# Minibinder mutations against an IrrE N-terminal-like domain protein

A leucine on a target helix, ringed by nonpolar binder side chains, marks the centre of this site. The target is an IrrE N-terminal-like domain-containing protein from Pseudomonadota, and the binder is a 75-residue minibinder.

Target sequence: MDQLELARQHAKRLHYEAVEHGSDPWSPYQFAEDIAETLGITVERCLPGASILDGARATFDAALPLIVHEDLGTPFEQAFLVAHEIGHAVLGDGEEEEESAFQIDPARTSEVAPVGMERVVDYSRRQRREVQMDLFARELLLPRSRVFDLHVTQGQTCSEIANRLGAPFEVVAQQMLDALLLPPVPVVAAEAPVEIPLNEKQQTAACWR

Starting binder: MRELNPPFIDLELLAFDSGDTRPEVREILRQAYASNEFRGLPAEELLEIIRVALRQLGIDDEDFVEEVFDDYYNN

Folding the sequences together gives this model.
Amino acid sequence: MDQLELARQHAKRLHYEAVEHGSDPWSPYQFAEDIAETLGITVERCLPGASILDGARATFDAALPLIVHEDLGTPFEQAFLVAHEIGHAVLGDGEEEEESAFQIDPARTSEVAPVGMERVVDYSRRQRREVQMDLFARELLLPRSRVFDLHVTQGQTCSEIANRLGAPFEVVAQQMLDALLLPPVPVVAAEAPVEIPLNEKQQTAACWR
Amino acid sequence: MRELNPPFIDLELLAFDSGDTRPEVREILRQAYASNEFRGLPAEELLEIIRVALRQLGIDDEDFVEEVFDDYYNN
């Protein structure tokens, strides 16, 4: 229903499927590469500022499919670039053409009564897309269910999690806020996978910018 | 999952819906931080987490951060 929560559910499913297949979430760059490989996406590094990036830090080409990202920053920061581009692959960039399945539902519960809820969705489509990709990336690399367990069950702090993961404090803090303020993420049933129209689209490789 | 009290809050969604969020955000964060789960974090981290939450909502005001933090520790 909520497109933000749908993005979280897709990311959580991919995270735990990778864990089930033996990928180590505490090695975030390799973990992101493993997920991309499972989706059939090639990942390549390049020099910062390379022309293929066209001013961005990473790009996704759906036709190949290929993710290219700058070789700069910590392993977690580079993993975040890959995870963000995986979000484009999974959540789709086809909204313009067919009102993508990931388009935010204009009839959100909190806005059902207000007359302007559909305009808010229309005006913020690009903003919501960028929020969706960053939210997807944070959840993919550090799902809120894992943060909840690390903190509530195991007593870890945001600083301890950030140090172990090599992640910026802000990313872990955002996931802690989600973990403690949002309802539990439903367990994804193995027999009822969420739709992933990745390779069927073969859509434009246009950078999400 | 654990019972959360107060009601669930989606900060990303709140950021999109509000034109003026300061009074509502202050009360929402105050209620959320009263939960036992946040009390397990060091006070320094709680201050930083409040700062992160407010910046996510477009509020970059250190005095307001401290007001929200003080509300938590005085209630």
């Amino acid at each position: 229903m909520d497109q933000l929560e749908l993005a979280r559910q897709h990311a959580k499913r991919l995270h735990y499927e990778a864990v089930e297949h033996g990928s180590d979430p505490w090695s975030p760059y390799q973990f992101a590469e493993d997920i991309a490989e499972t989706l059939g996406i090639t990942v390549e590094r390049c020099l910062p500022g390379a022309s293929i990036l066209d001013g961005a830090r990473a790009t996704f080409d759906a036709a190949l499919p290929l993710i290219v990202h700058e070789d700069l920053g910590t392993p977690f920061e580079q993993a975040f670039l890959v995870a963000h581009e995986i979000g484009h692959a999974v959540l789709g960039d086809g909204e313009e053409e067919e009102e993508s399945a990931f388009q935010i539902d204009p009839a959100r519960t909190s806005e059902v009564a207000p007359v302007g809820m559909e305009r808010v969705v229309d005006y913020s489509r690009r903003q919501r897309r960028e929020v969706q990709m960053d939210l997807f990336a944070r959840e993919l690399l550090l799902p809120r269910s894992r943060v909840f367990d690390l903190h509530v069950t195991q007593g870890q702090t945001c600083s301890e999690i950030a140090n172990r993961l090599g992640a910026p404090f802000e990313v872990v803090a955002q996931q802690m806020l989600d973990a403690l303020l949002l309802p539990p993420v439903p367990v994804v049933a193995a027999e009822a996978p969420v739709e992933i129209p990745l390779n069927e689209k073969q859509q434009t490789a246009a950078c999400w910018r | 999952m654990r019972e959360l009290n107060p009601p669930f809050i989606d900060l990303e969604l709140l950021a999109f819906d509000s034109g003026d969020t300061r009074p509502e955000v202050r009360e929402i964060l105050r209620q959320a931080y009263a939960s036992n789960e946040f009390r397990g974090l060091p006070a320094e981290e709680l201050l930083e987490i409040i700062r992160v939450a407010l910046r996510q909502l477009g509020i970059d005001d250190e005095d307001f951060v401290e007001e929200v933090f003080d509300d938590y520790y005085n209630n």

That leucine, Leu177, forms a hydrophobic patch with target Met176, Leu180 and Leu181. All structures and binding effects here are computed, not measured. Each variant is made from and compared with the baseline, the best design so far.

## p.Leu41Phe

Binder Leu41, in the loop before helix 3, rests against target His151, Thr157 and Met176. The mutation p.Leu41Phe is predicted to be favorable for binding and joins the baseline. Phe41 keeps His151 and Met176 and trades Thr157 for Leu180, while the backbone hydrogen bond to His151 passes from binder Glu37 to Arg39. The larger ring probably covers the hydrophobic patch better.

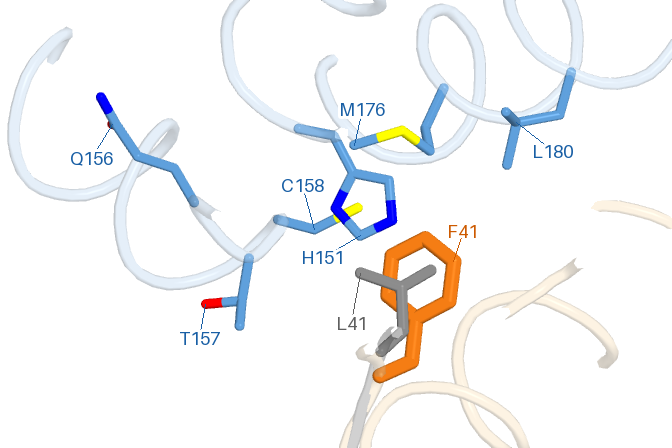
The p.Leu41Phe site, with the old side chain gray, the new one orange and target residues, including His151, Met176 and Leu180, blue. Throughout, dashed lines are the polar contacts of just the one model drawn; a bond that most other predictions lack is treated as absent in the text.

## p.Ile49Phe

Binder Ile49, in helix 3, contacts target Cys158 and Leu177. If p.Ile49Phe is introduced, binding is expected to weaken greatly, so the baseline stands. No reliable bound arrangement emerges. The ring may be too bulky for this space.

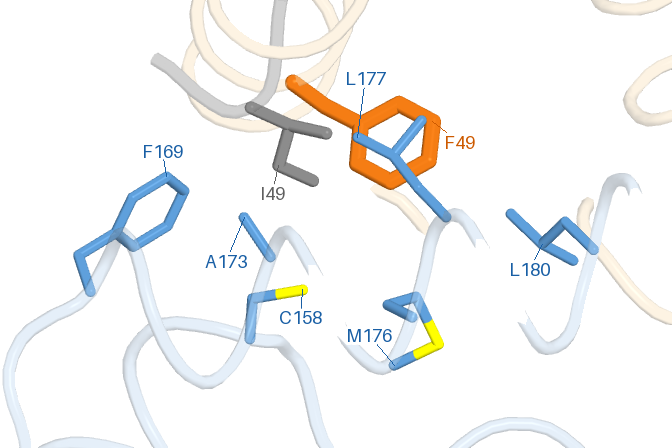
The p.Ile49Phe site with target Cys158, Phe169, Ala173 and Leu177.

## p.Phe41Tyr

The mutation p.Phe41Tyr adds a hydroxyl to the binder ring lying against target His151, Met176 and Leu180. This is likely a far poorer binder than the baseline, and Phe41 stays. The variant cannot be placed with confidence; perhaps the hydroxyl finds neither room nor a hydrogen-bond partner.

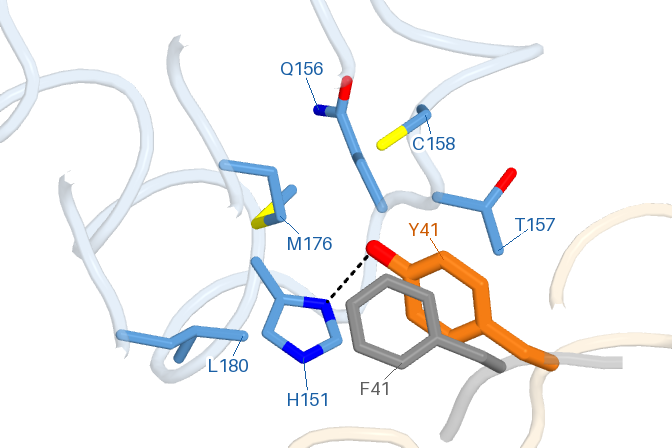
The p.Phe41Tyr site with target His151, Met176 and Leu180.

## p.Asp10Gln

Binder Asp10, just before helix 1, forms a salt bridge with target Arg8, touches Leu182 and lies near the like-charged Asp2. When evaluated, p.Asp10Gln badly hurts predicted binding and is dropped. Gln10 holds no stable contact, the binder shifts, and its Ile9 loses a backbone hydrogen bond with target Leu181. The salt bridge seems to outweigh any repulsion from Asp2.

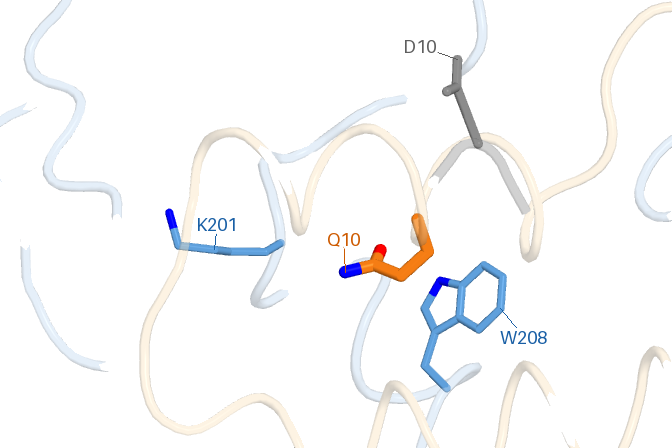
The p.Asp10Gln site, with the old binder laid onto the new pose, near target Lys201 and Trp208.

## p.Asn36Ala and p.Gln56Tyr

Binder loop residue Asn36 touches target Leu180, while Gln56 in helix 3 grazes target Arg138, Gln174 and Leu177. With p.Asn36Ala and p.Gln56Tyr together, modelled target engagement is sharply reduced relative to the baseline, and neither is kept. There is no dependable complex to explain the loss, and the two effects cannot be separated.

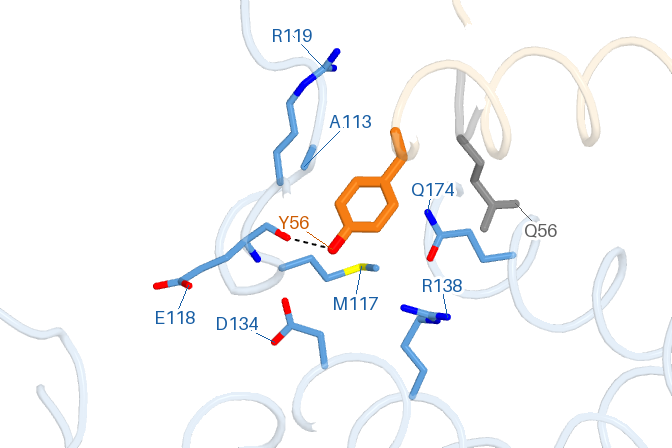
The p.Gln56Tyr site with target Asp134, Arg138 and Gln174.

## p.Leu11Pro and p.Glu44Asp

Binder Leu11, in helix 1, sits on target Leu177 and Leu181; Glu44, in binder helix 3, has no lasting contact. Checked in silico, p.Leu11Pro with p.Glu44Asp looks like a major downgrade and is discarded. Neither new residue engages the target steadily, and the shifted binder loses its Ile9 backbone bond. Proline may distort this segment, but the pair alone cannot establish that.

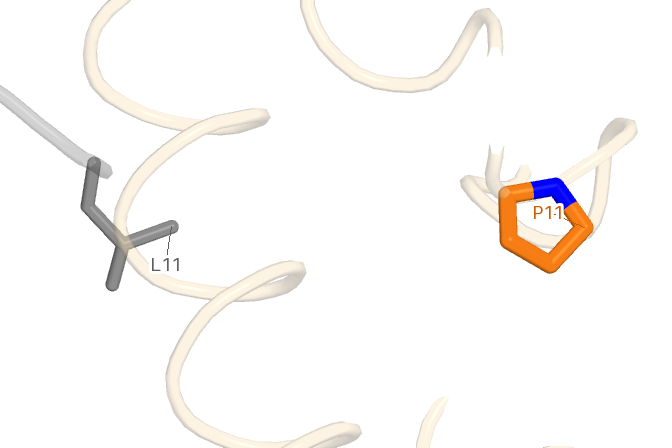
The p.Leu11Pro site, with the old binder laid onto the new pose and no target residue close enough to draw.

## p.Asp10Met and p.Phe41His

Binder Asp10 pairs with target Arg8, and binder Phe41 meets target His151, Met176 and Leu180. Combining p.Asp10Met with p.Phe41His is predicted to be highly unfavorable, leaving the baseline unchanged. The binder adopts a different pose, with Met10 lacking a steady partner. His41 touches target His151, Thr157, Cys158 and Met176 and hydrogen-bonds to the Cys158 backbone. The lost salt bridge, the more polar ring or both could be responsible.

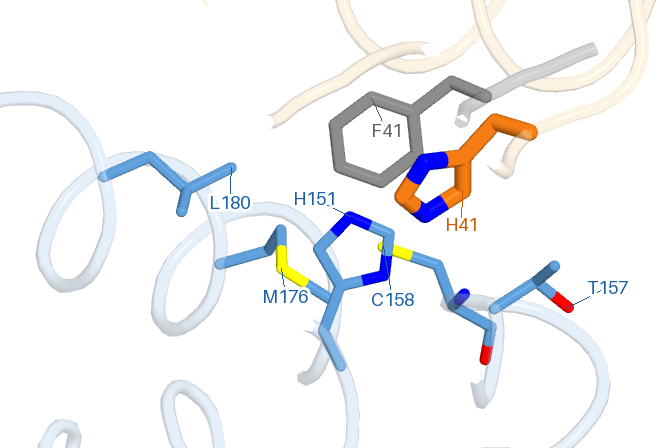
The p.Phe41His site with target His151, Thr157, Cys158 and Met176.

## p.Ser35Arg

Binder Ser35, in helix 2, has no consistent target contact. If p.Ser35Arg is introduced, binding is expected to improve, and this variant becomes the baseline. Arg35 only brushes target Leu180, while binder Phe8 and Leu29 gain contact with target Leu181. The benefit may be indirect, since the arginine's own contact hardly explains it.

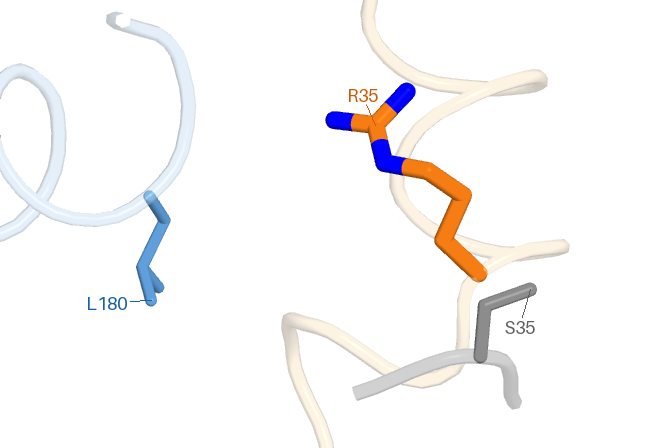
The p.Ser35Arg site with target Leu180.

## p.Ile49Phe on the Arg35 baseline

Binder Ile49 now lies against target Cys158, Phe169 and Leu177. With p.Ile49Phe, the design is predicted to be a far poorer binder, so isoleucine remains. Phe49 reaches target Cys158, Ala173, Met176 and Leu177, but the pose moves and binder Leu29 and Phe38 leave target Leu181. Accommodating the ring apparently costs packing elsewhere.

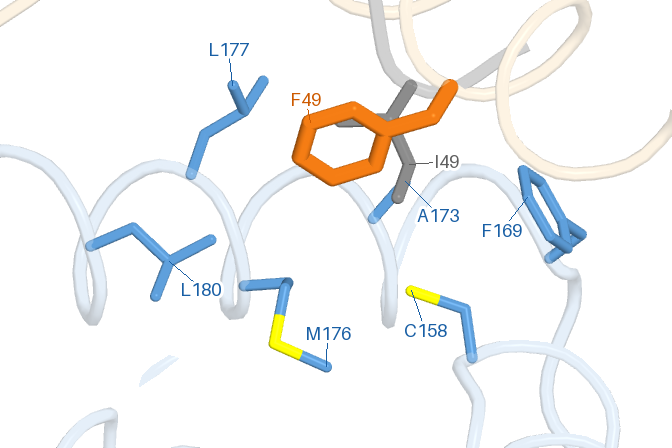
The p.Ile49Phe site with target Cys158, Ala173, Met176 and Leu177.

## p.Glu37Lys

Binder loop residue Glu37 lightly touches target His151 and Leu180. On evaluation, p.Glu37Lys severely hurts computed binding and is not retained. Lys37 skims only Leu180; binder Phe8 loses target Pro184, and binder Leu29 loses target Leu181. These modest changes do not explain so large a drop, though a positive charge near binder Arg35 and Arg39 might unsettle the loop.

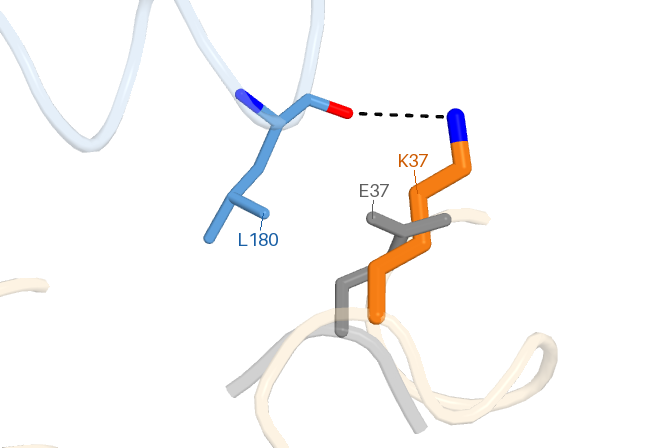
The p.Glu37Lys site with target Leu180.

## p.Leu11Pro

The mutation p.Leu11Pro replaces the binder leucine covering target Leu177 and Leu181. In silico it looks like a steep downgrade, and Leu11 stays. Pro11 makes no stable contact, the binder slides, and the Ile9 backbone bond breaks. Proline alone is thus enough for a large loss, probably because it removes leucine's reach and constrains the neighboring backbone.

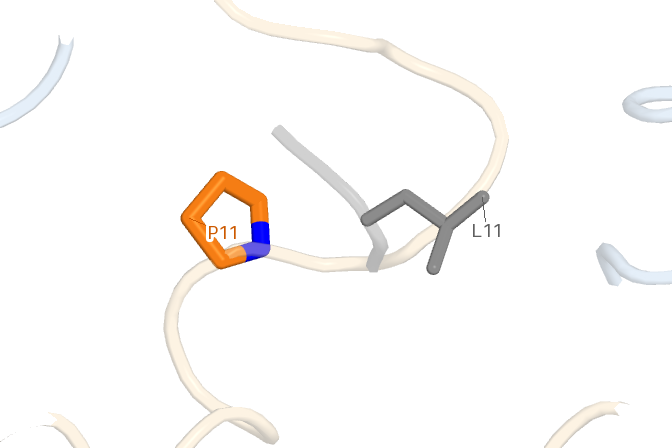
The p.Leu11Pro site, with the old binder superposed on the new pose and no target residue within drawing range.

## p.Glu45Met

Binder Glu45, in helix 3, nestles against target Thr157, Cys158 and Phe169, hydrogen-bonding to the Ser159 side chain and the backbone of Cys158 and Ser159. The mutation p.Glu45Met is predicted to be strongly unfavorable and is rejected. No trustworthy pose results. The carboxylate probably caps the start of a target helix by accepting bonds from exposed backbone amides, a role methionine cannot fill.

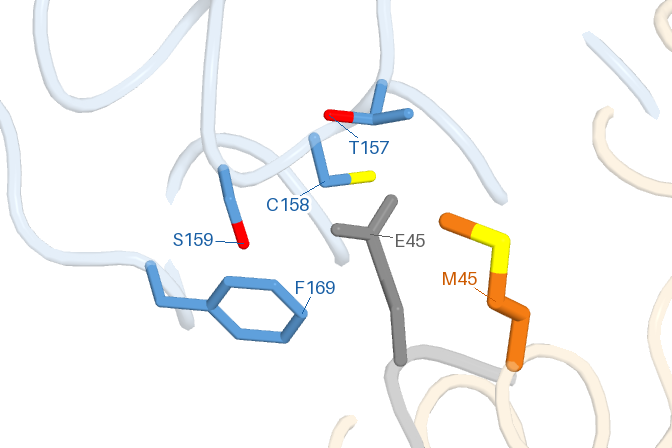
The p.Glu45Met variant laid onto the earlier design's pose, with target Thr157, Cys158, Ser159 and Phe169.

## p.Phe8Tyr and p.Glu12Gln

Binder loop residue Phe8 lies along target Leu181, Leu182, Pro183 and Pro184. Glu12, in binder helix 1, touches target Leu135 and forms a salt bridge with Arg138. With p.Phe8Tyr and p.Glu12Gln introduced, binding is expected to improve, and both enter the baseline. Tyr8 keeps Leu182 and both prolines, while Gln12 gives up the salt bridge and contacts target Leu4, Val131 and Leu135. Binder Asp10 also comes near the like-charged target Glu5. A neutral residue at position 12 may suit its nonpolar neighbors, but neither mutation can be credited separately.

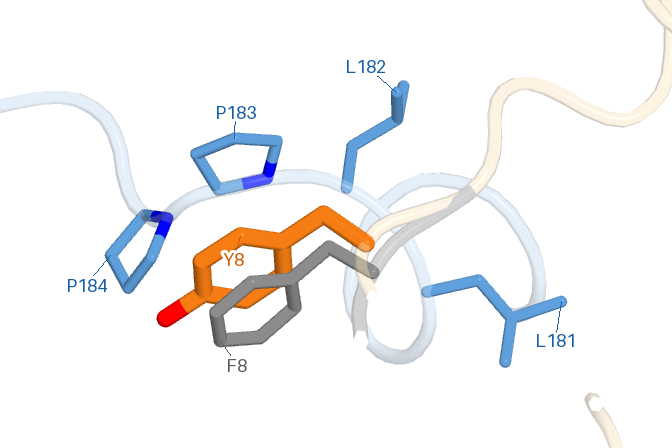
The p.Phe8Tyr site with target Leu181, Leu182, Pro183 and Pro184.

## p.Leu11Pro and p.Asn36Gly

Binder Leu11 contacts target Leu177 and Leu181, whereas binder Asn36 now has no steady partner. Carrying p.Leu11Pro and p.Asn36Gly, the design is predicted to be a much poorer binder and is set aside. Pro11 touches target Leu4, Gly36 holds no contact, and Tyr8 of the shifted binder leaves target Leu182 through Pro184. Proline's effect alone could account for this; glycine's share is unknown.

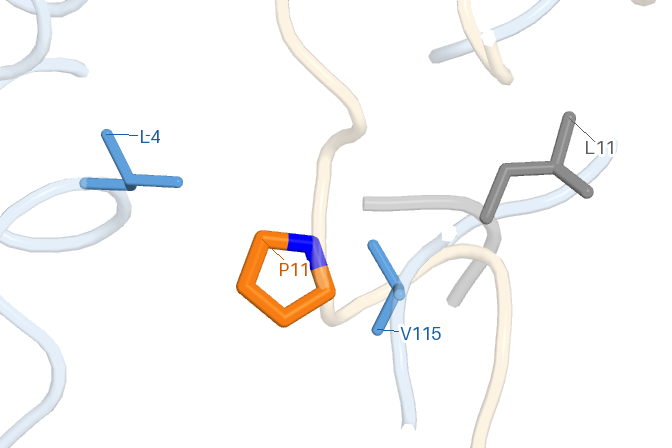
The p.Leu11Pro site, with the old binder laid onto the new pose, near target Leu4 and Val115.

## p.Leu13Glu

Binder Leu13, in helix 1, leans on target Leu4. When evaluated, p.Leu13Glu hurts predicted binding, so leucine is kept. Glu13 still touches Leu4 but brings a negative charge close to target Asp2. Repulsion and a poorer hydrophobic match are plausible causes.

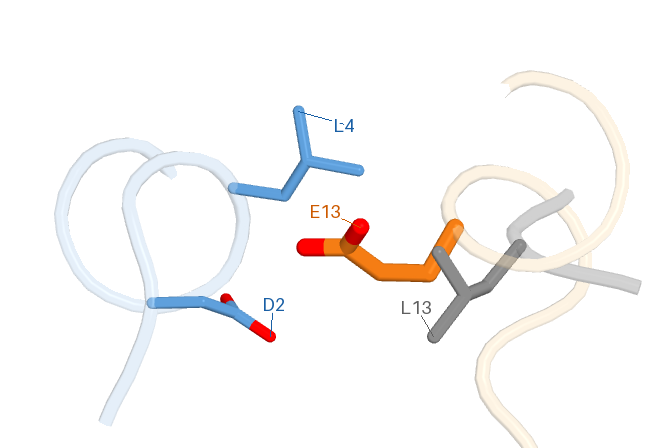
The p.Leu13Glu site with target Asp2 and Leu4.

## The design with p.Phe8Tyr, p.Glu12Gln, p.Ser35Arg and p.Leu41Phe

The best design overall carries these four mutations. It is predicted to bind far better than the starting binder, with a confidently modelled interface.

Final binder: MRELNPPYIDLQLLAFDSGDTRPEVREILRQAYARNEFRGFPAEELLEIIRVALRQLGIDDEDFVEEVFDDYYNN

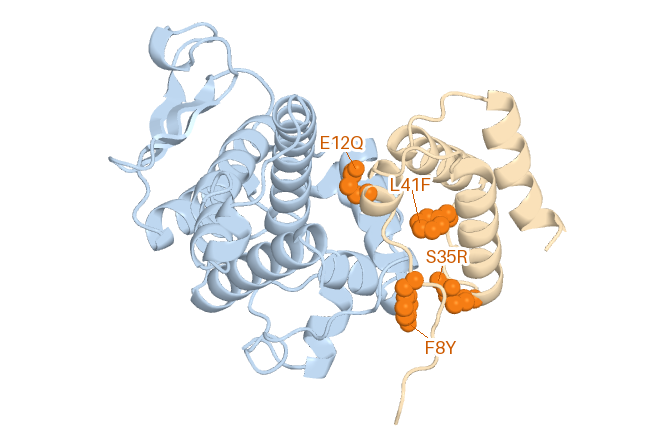
The whole final complex, with the target pale blue, the binder pale orange and side chains that differ from the start as orange spheres.

## What the predictions favor

The predictions favor nonpolar cover for the patch around target Leu177, supplied by binder Leu11, Phe38, Phe41 and Ile49. Position 41 does best with a plain aromatic ring, whereas position 49 prefers the smaller isoleucine to phenylalanine. Polar anchors flank this core: binder Asp10 pairs with target Arg8, the binder Ile9 backbone bonds to target Leu181, and binder Glu45 bonds to target Cys158 and Ser159. Binder Arg35 is also favored, as are Tyr8 and Gln12 as a pair.

In the binder, the predictions argue against proline at 11, tyrosine at 41, aromatic bulk at 49, losing the carboxylate at 10 or 45, reversing the charge at 37, and placing an acid at 13 beside target Asp2.